The target was PHLOEM PROTEIN 2-LIKE A9-like from Acer: MSHHEPESSEVSKTADETEITIRPRGFNIVWGKDTRYWQLPEKSLIIKTSTAEDLNRNKDTEAAAELKQVCWLEITGSVDVKAGKKYAIEFQVSMKPDAFGWSGCPVFMMAKVGKKGKYIWKKITTLEKRTNTDPFSIPETNSQLTIDVSSNATAPDNKLFFGLYEVWSGKWKGGLLIHKAIIRQI

The starting nanobody, numbered sequentially along its chain, was: QVQLVESGGGLVQAGGSLRLSCGASGTNIRKYGMGWYRQASGKQRELVASILNNGLTLYADSVKGRFTISRDNAKNTVYLQMNSLKPEDTAVYYCKAWKRRGPGIEHYWGQGTQVTVSS

Structure prediction before any mutation:
Amino acid sequence: MSHHEPESSEVSKTADETEITIRPRGFNIVWGKDTRYWQLPEKSLIIKTSTAEDLNRNKDTEAAAELKQVCWLEITGSVDVKAGKKYAIEFQVSMKPDAFGWSGCPVFMMAKVGKKGKYIWKKITTLEKRTNTDPFSIPETNSQLTIDVSSNATAPDNKLFFGLYEVWSGKWKGGLLIHKAIIRQI
Amino acid sequence: QVQLVESGGGLVQAGGSLRLSCGASGTNIRKYGMGWYRQASGKQRELVASILNNGLTLYADSVKGRFTISRDNAKNTVYLQMNSLKPEDTAVYYCKAWKRRGPGIEHYWGQGTQVTVSS
């Protein structure tokens, strides 16, 4: 399998640790190494002379991962989370002018806390019939995917696993850009 | 040849229960996603429940809390426990197995088993 393995350098937190951002090379991406199916942004360069503001600005403007075409969409990640807190999970995405194949596809976002946790999920319907969009969040802000972390969660069971899936239809689909994932304490 | 054979269908009164089984041969289901679909007369085939090889389960909204999908890899079998059955659950139920094959999907269907729920 030509999976792309997540790079930990692509994960960042705000100073108060309430918001975690994962850039595209920080995901596990099925077929992500094969440029026939995905185009990932180049690795972040080590910025040795930039200010902290410049580093943050550069991270925010890095290119997205492009889904050229697949039948099996699976993007996953994981982050450490704090016991007793609640989190919202979103991807920031956009649709290219030539986006295709999304109509009727059962797209889901899923999450769990701990390896033995139960999945929660949200169906994503906002990719259908859209092309040439500005970046937008999935799920929509009025329908967030949220998960509570047990007050008793301790390592290693304090890890949030999440993902974006379309693994049922067998349809070719493409033209999706993944800009980042955001995991926000709420 | 990979074959899937459904069993456990039949006629049942509303409020009753049935357990469907899907036995596989010609392959090991350990690496497959497994699922149940149904098709009522005159309707499109729809997903009822799925269970991936990583344990992730999904259910159609219409069956949440009433149906449970499970798998027994040692017996090469997938089950659908259907409780609190309603007349609207009447359909032919099909088992499906699928996995990645290159950038595409390899999949197999069973021949189906009829479930009829009388009021």
């Amino acid at each position: 399998m030509s999976h792309h393995e997540p790079e930990s350098s692509e994960v960042s937190k705000t100073a108060d640790e309430t918001e975690i951002t994962i850039r595209p090379r920080g995901f596990n991406i099925v077929w992500g190494k094969d440029t026939r199916y995905w185009q990932l942004p180049e690795k972040s360069l080590i910025i040795k002379t930039s200010t902290a503001e410049d580093l943050n600005r550069n991270k925010d403007t890095e290119a997205a991962a492009e889904l050229k075409q697949v039948c099996w969409l699976e993007i996953t990640g994981s982050v450490d989370v704090k016991a007793g807190k609640k989190y919202a999970i979103e991807f920031q995405v956009s649709m290219k002018p030539d986006a295709f194949g999304w109509s009727g596809c059962p797209v889901f976002m899923m999450a769990k806390v701990g390896k033995k946790g139960k999945y929660i999920w949200k169906k994503i319907t906002t990719l259908e019939k859209r092309t040439n969009t500005d970046p937008f969040s999935i799920p929509e802000t009025n329908s967030q995917l949220t998960i509570d972390v047990s007050s008793n969660a301790t390592a290693p069971d304090n890890k949030l696993f999440f993902g974006l899936y379309e693994v049922w239809s067998g349809k070719w689909k493409g033209g999706l850009l993944i800009h980042k994932a955001i995991i926000r304490q709420i | 040849q990979v074959q899937l054979v459904e069993s456990g269908g039949g006629l049942v009164q509303a409020g009753g229960s049935l357990r469907l089984s899907c036995g596989a041969s010609g392959t090991n289901i350990r690496k497959y996603g497994m699922g149940w679909y149904r098709q009522a007369s005159g309707k499109q085939r729809e997903l009822v429940a799925s269970i991936l090889n990583n344990g992730l389960t999904l259910y159609a909204d219409s069956v949440k809390g009433r149906f449970t999908i499970s798998r027994d890899n040692a017996k090469n079998t997938v089950y659908l426990q259907m409780n609190s059955l309603k007349p609207e659950d009447t359909a032919v139920y099909y088992c499906k197995a699928w996995k990645r094959r290159g950038p595409g999907i390899e999949h197999y269907w069973g021949q189906g088993t009829q479930v009829t729920v009388s009021s």

All structures and binding effects here came from computation, not measurement.

With Ser50Phe and Leu58Pro in CDR2 and Arg100Thr in CDR3, the nanobody was predicted to bind far less strongly than the start. Ser50 had hydrogen-bonded to target Trp168, Leu58 had rested against target Phe108, Trp121 and Trp168, and Arg100 had lain on target Val30 and Trp72, forming a salt bridge with Glu74. The variant could not be docked reliably, so the loss could not be traced to one mutation.

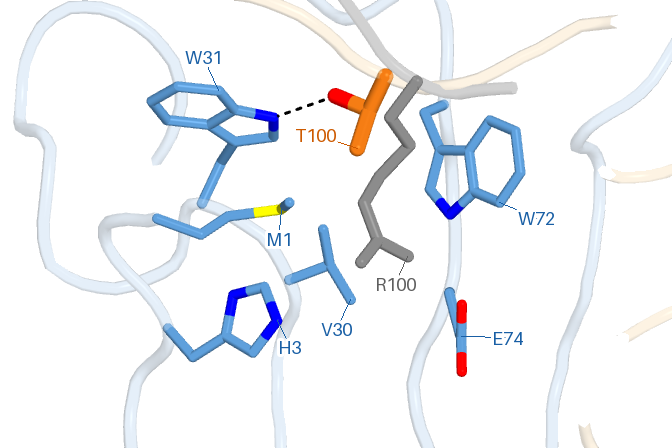
Arg100Thr near target Val30, Trp72 and Glu74, with the old side chain gray, the new one orange and target residues blue. Here and below, any dashes link polar atoms that lie close in one sampled model; the text goes by what most predictions agree on, which may be fewer bonds.

Leu58Ile, Trp98Ile and Ile105Val versus the start gave the variant the predicted advantage. Ile58 kept leucine's aromatic partners. In CDR3, Ile98 stayed against target Trp168 but gave up Trp72 and a hydrogen bond to the Val167 backbone, while Val105 kept target Gly170 and exchanged Trp72 for Cys71. The binder's framework also engaged: its Tyr37 hydrogen-bonded to the target's Trp168 backbone, and its Leu47 met target Pro106 and Trp168. Smaller CDR3 side chains may have let it settle closer. This became the working design.

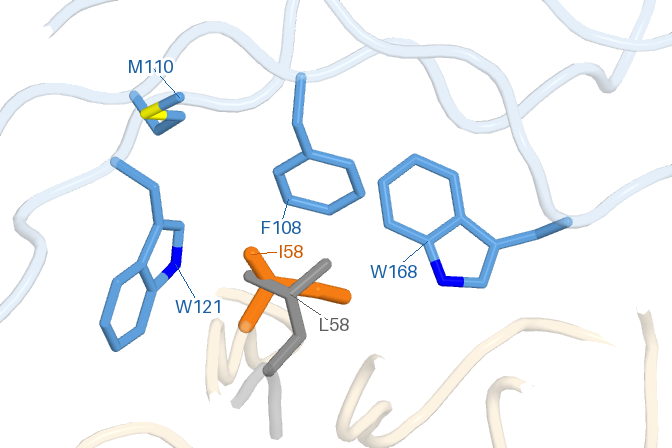
Leu58Ile beside target Phe108, Met110, Trp121 and Trp168.

Ile58Lys, Lys96Thr and Gly102Met were expected to weaken binding severely, and no trustworthy complex emerged. Ile58 had occupied the aromatic patch, while CDR3 Lys96 had hydrogen-bonded to the target's Trp168 backbone and the Gly102 backbone to target Trp31. A charge among the rings, a threonine too short to reach, or a less flexible loop could each have contributed.

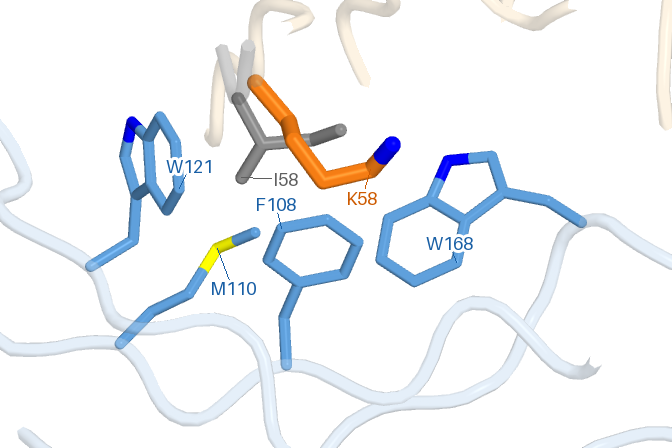
Ile58Lys with target Phe108, Met110, Trp121 and Trp168.

Against the working design, the His107Gln variant was predicted to be the stronger binder, and it was carried forward. Both side chains at this CDR3 position only grazed target Ser169 and Gly170, so the contacts did not explain the gain.

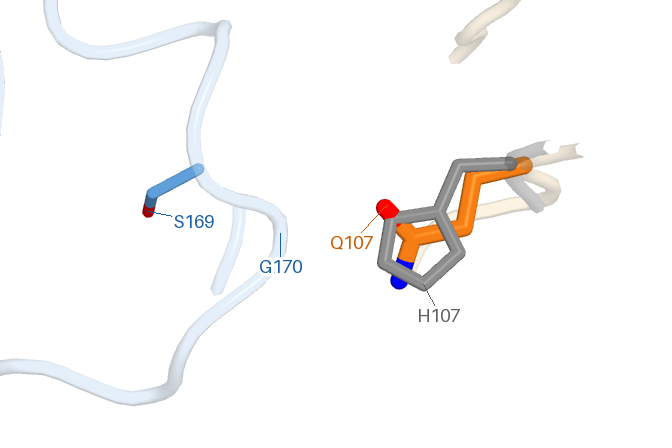
His107Gln next to target Ser169 and Gly170.

After Asn28Ser in CDR1, the computed affinity was about the same, and the mutation was not kept. Neither residue made lasting contact with the target. A backbone hydrogen bond from binder Thr57 to target Trp121 disappeared at no evident cost.

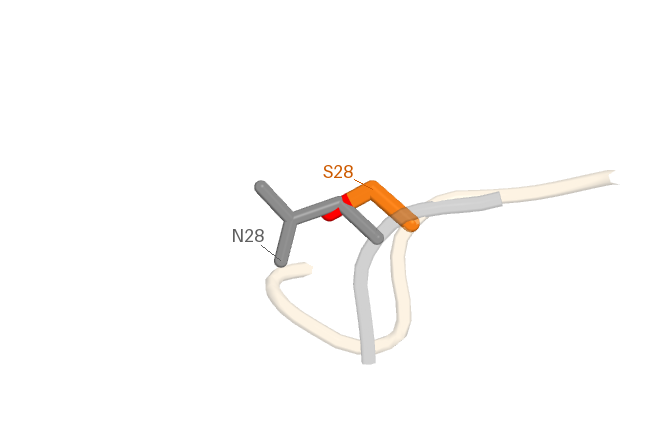
Asn28Ser, with no target residue near enough to draw.

Given Tyr32Asp in CDR1 and Lys99Arg and Glu106Ile in CDR3, the nanobody was predicted to bind much less strongly. Positions 32 and 106 stayed clear of the target, and Arg99 lost lysine's faint touch on target Trp72. Binder Leu47 left target Pro106, but binder Leu52 and Asn54 gained target Tyr165, and Ile98 reached target Trp72. These shifts hardly accounted for so large a drop.

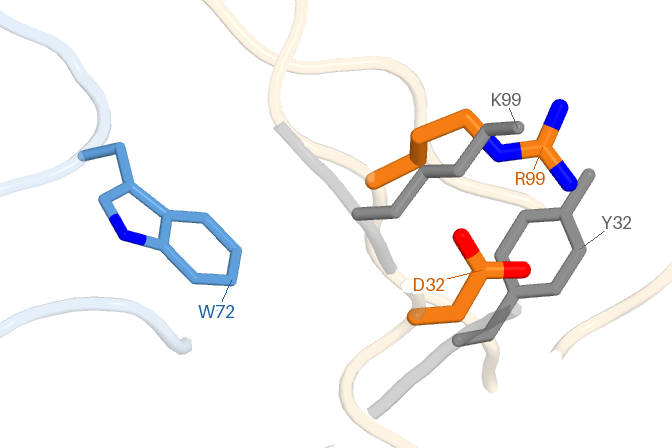
Lys99Arg and Tyr32Asp near target Trp72.

Ile58Phe versus the working design left the latter far ahead in the prediction. Phenylalanine met the same target residues, Phe108, Trp121 and Trp168. Binder Pro103 gained target Trp172, and Thr57 lost its bond to target Trp121, a loss that had been harmless with Asn28Ser. Since this mutation stood alone, it suggested that position 58 needed a compact shape as well as hydrophobicity.

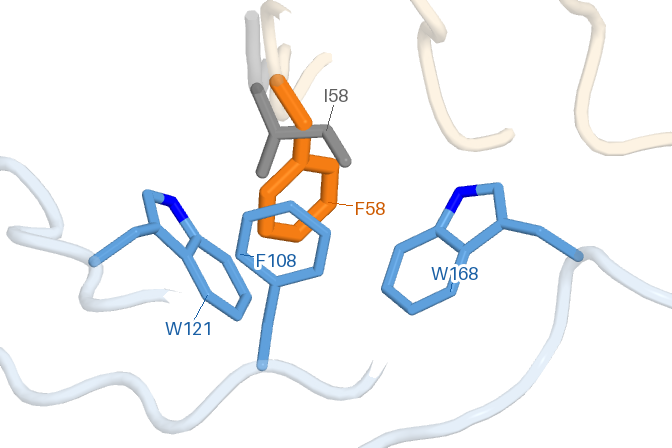
Ile58Phe among target Phe108, Trp121 and Trp168.

Tyr32Asp, Thr57Ile and Glu106Ile were expected to leave binding roughly as it was, and the working design stayed. In CDR2, Ile57 kept the bond to target Trp121, which needed only its backbone, while positions 32 and 106 remained out of contact. Binder Leu52 and Asn54 again reached target Tyr165, and Ile98 target Trp72, but Gly102 lost target Trp31 and Val105 lost target Gly170. This design differed from the earlier Asp32 variant only at 57 and 99, implying that Arg99 had hurt, Ile57 helped, or both.

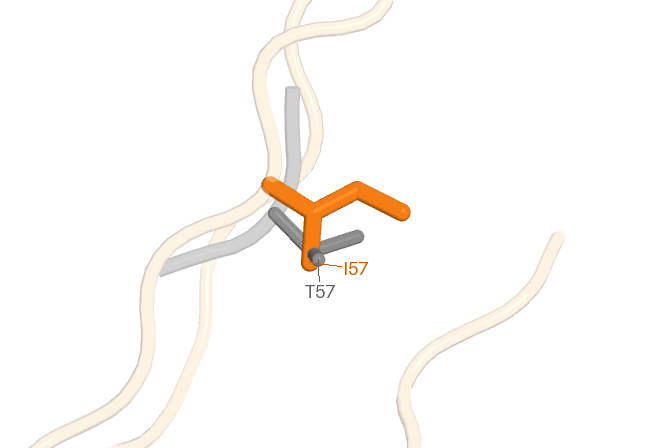
Thr57Ile, with no target residue within drawing range.

Compared with the working design, the Ser50Arg, Leu56Ile and Val105Ala variant was a far weaker binder by prediction. Arg50 still touched target Trp168 but lacked serine's hydrogen bond. CDR2 Ile56 kept target Met110 and Tyr119, whereas Ala105 only brushed target Cys71 and Gly170. Binder Pro103 gained backbone bonds to target Cys71 and Trp72, but the framework Tyr37 and Leu47 contacts vanished. A long, charged arginine may have crowded Trp168.

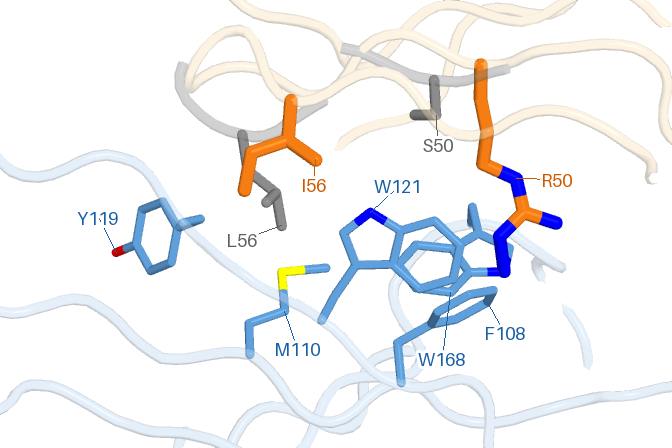
Leu56Ile and Ser50Arg with target Met110, Tyr119 and Trp168.

After Leu52Gly, Lys96Gln and Arg100Lys, the modelled affinity was much lower. Glycine removed the CDR2 side chain that had leaned on target Trp168. Gln96 preserved the bond to that residue's backbone, though without lysine's charge, and Lys100 kept target Trp72 but lost Val30. Reduced hydrophobic cover was a plausible cause, which new contacts from binder Leu47 to target Phe108 and Ile58 to target Met110 did not offset.

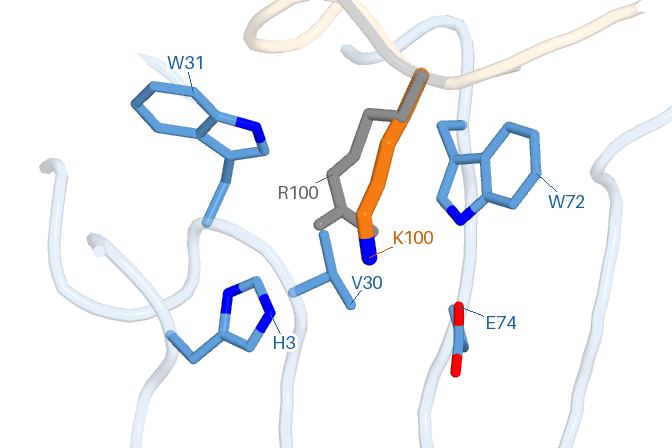
Arg100Lys near target Val30, Trp72 and Glu74.

Edited by Leu56Phe, Ile98Trp and Lys99Arg, the nanobody was predicted to bind less strongly. Phe56 added target Trp121 and Trp168 to Met110 and Tyr119. Trp98 recovered target Trp72 and the bond to the Val167 backbone, and Arg99, like lysine, skimmed Trp72. However, binder Tyr37 and Leu47 disengaged. The larger rings may have propped the framework away, although Arg99 was also a suspect.

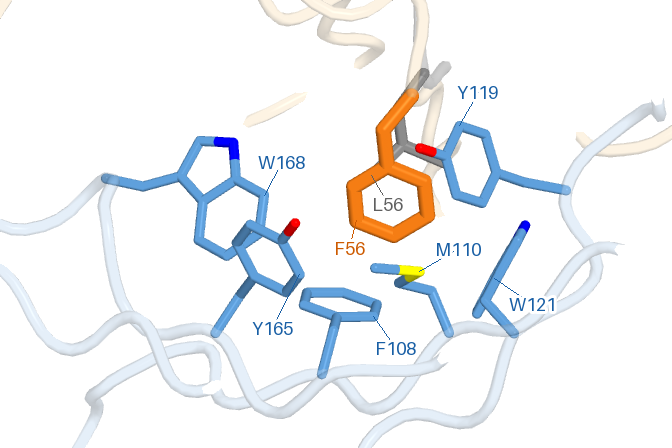
Leu56Phe beside target Met110, Tyr119, Trp121 and Trp168.

Ser50Thr, Lys96Arg and Ile98Ser versus the working design gave the working design a large predicted advantage. Thr50 and Arg96 both kept their hydrogen bonds to target Trp168, and Arg96 also lay against it. Ser98, though, lost isoleucine's packing on that residue and scarcely reached target Val167. The framework contacts went too, while binder Pro103 gained backbone bonds to target Cys71 and Trp72. Replacing a hydrophobic neighbor of Trp168 with a small polar one seemed the likeliest problem.

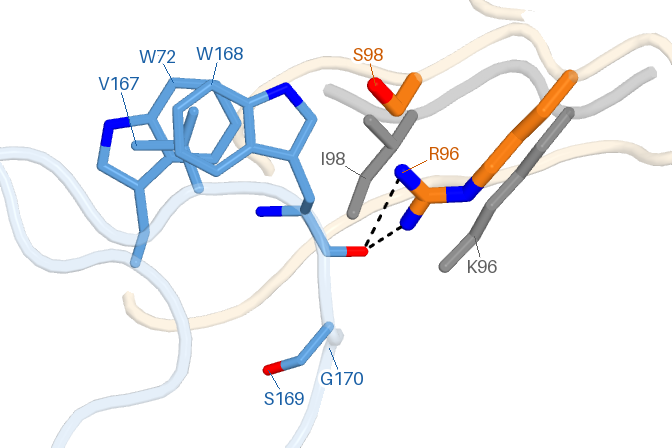
Lys96Arg and Ile98Ser with target Trp72, Val167 and Trp168.

Gly104Pro in CDR3 was expected to weaken binding. Glycine had just touched target Cys71. Proline packed against target Trp172, but binder Gly102 lost its backbone bond to target Trp31. Proline restricts backbone angles, so the loop may have needed glycine's freedom here.

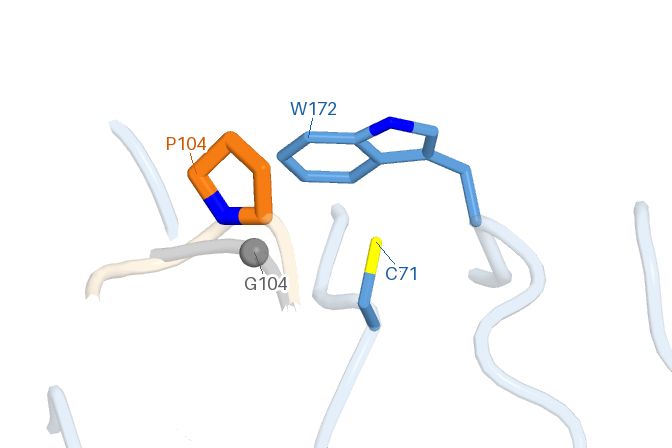
Gly104Pro near target Cys71 and Trp172.

Relative to the working design, the Lys31Leu, Tyr32Asp and Thr57Ile variant was the stronger predicted binder, and it took over. CDR1 position 31 made no steady contact either way, Asp32 now lay against target Trp72, and Ile57 kept the backbone bond to target Trp121. Binder Leu52 packed on target Tyr165, Asn54 hydrogen-bonded to it, and Leu56 reached target Trp121. The framework Tyr37 and Leu47 contacts disappeared, so they were evidently dispensable. Asp32 and Ile57 had only tied when combined with Glu106Ile, suggesting that Leu31, retaining Glu106, or both mattered.

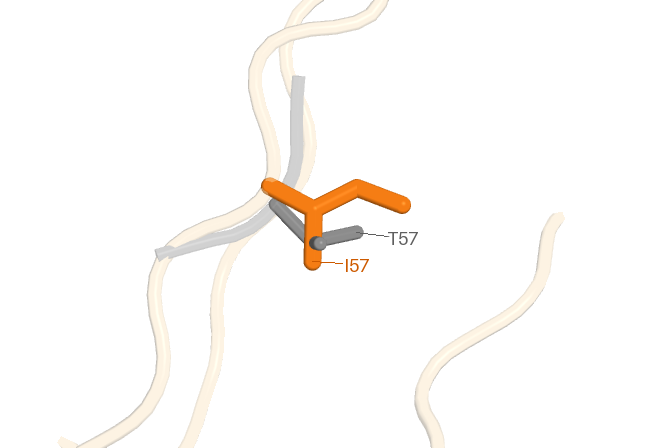
Thr57Ile, with no target residue close enough to show.

After Gly33Asn in CDR1 and Leu52Phe and Gly55Glu in CDR2, the computed affinity was far lower. Both glycines had been marginal contacts. Asn33 now met target Trp72 and bonded to the Val167 backbone, and Glu55 lay on target Tyr119 and formed a salt bridge with Lys112. But Phe52 abandoned target Tyr165, Val167 and Trp168 for Trp72, and binder Asp32, Asn54 and Leu56 lost their recently gained contacts. The added bulk apparently disturbed the fit more than the new polar bonds could repay.

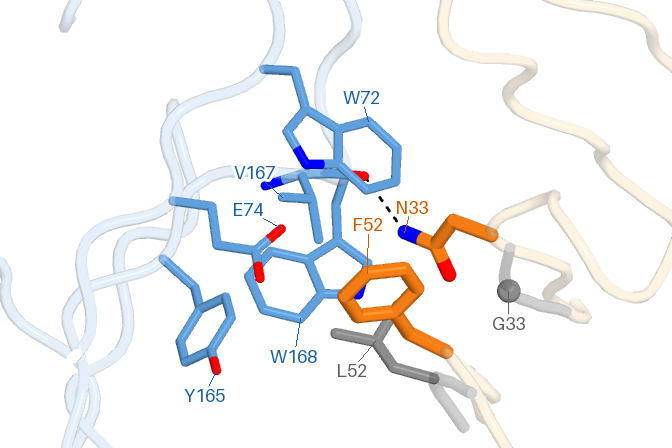
Leu52Phe and Gly33Asn with target Trp72, Tyr165, Val167 and Trp168.

With Leu52Ile, Asn54Trp and Leu56Val, the nanobody was predicted to bind much less strongly. Ile52 kept target Val167 and Trp168 but lost Tyr165. Trp54 traded the hydrogen bond to target Tyr165 for packing against it, Trp72 and Tyr119, and Val56 held target Met110 and Tyr119 but fell short of Trp121. CDR2 seemed to depend on leucine's reach and a small polar residue at 54, though these effects could not be separated.

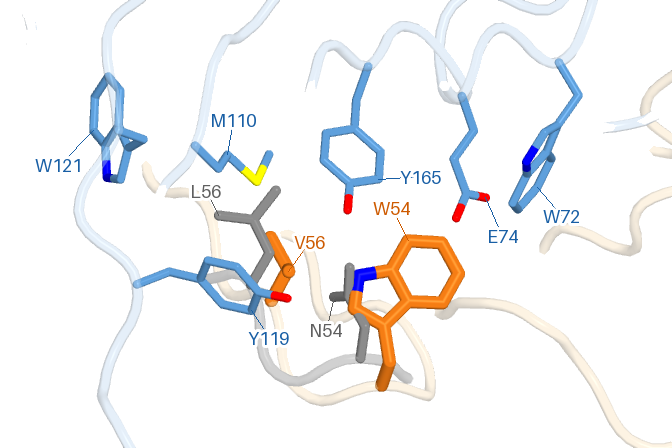
Leu56Val and Asn54Trp among target Met110, Tyr119, Trp121 and Tyr165.

The best design overall carried Lys31Leu, Tyr32Asp, Thr57Ile, Leu58Ile, Trp98Ile, Ile105Val and His107Gln. It had a confidently modelled interface and was predicted to bind far better than the start: QVQLVESGGGLVQAGGSLRLSCGASGTNIRLDGMGWYRQASGKQRELVASILNNGLIIYADSVKGRFTISRDNAKNTVYLQMNSLKPEDTAVYYCKAIKRRGPGVEQYWGQGTQVTVSS

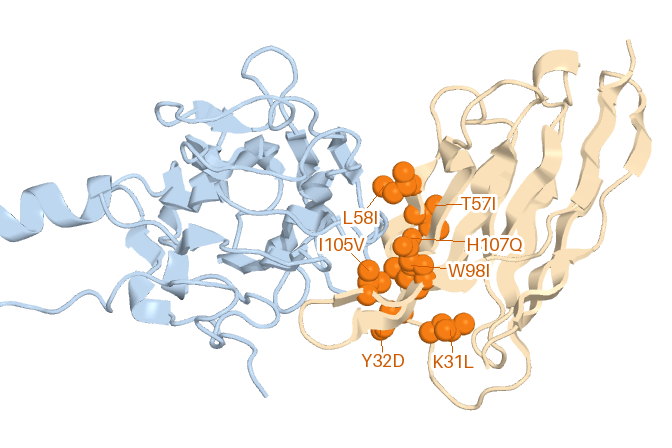
The whole final complex, with the target pale blue, the binder pale orange and side chains changed from the start as orange spheres.

For this aromatic-rich target, the predictions favored mid-sized aliphatic side chains. In CDR2, that meant Leu52 against target Tyr165, Val167 and Trp168, Leu56 against target Met110, Tyr119 and Trp121, and Ile58 against target Phe108 and Trp121. In CDR3, it meant Ile98 between target Trp72, Val167 and Trp168, and Val105 by target Cys71 and Trp72. Binder Pro103 sat among target Trp31, Tyr37, Val70 and Trp172, with backbone bonds to Cys71 and Trp72.

Around that core, they favored a small Ser50 and a long Lys96 at target Trp168, Asn54 bonding to target Tyr165, Arg100 across target Val30 and Trp72, and Gln107 by target Gly170. The clearest things to avoid, each tested alone, were phenylalanine at 58 and proline at 104. Combined mutations also argued, less directly, against bulk at 50, 52 and 56, tiny residues at 52 and 98, charge at 58 and arginine at 99. Extra contacts often accompanied weaker predicted binding, so fit appeared to matter more than added bulk.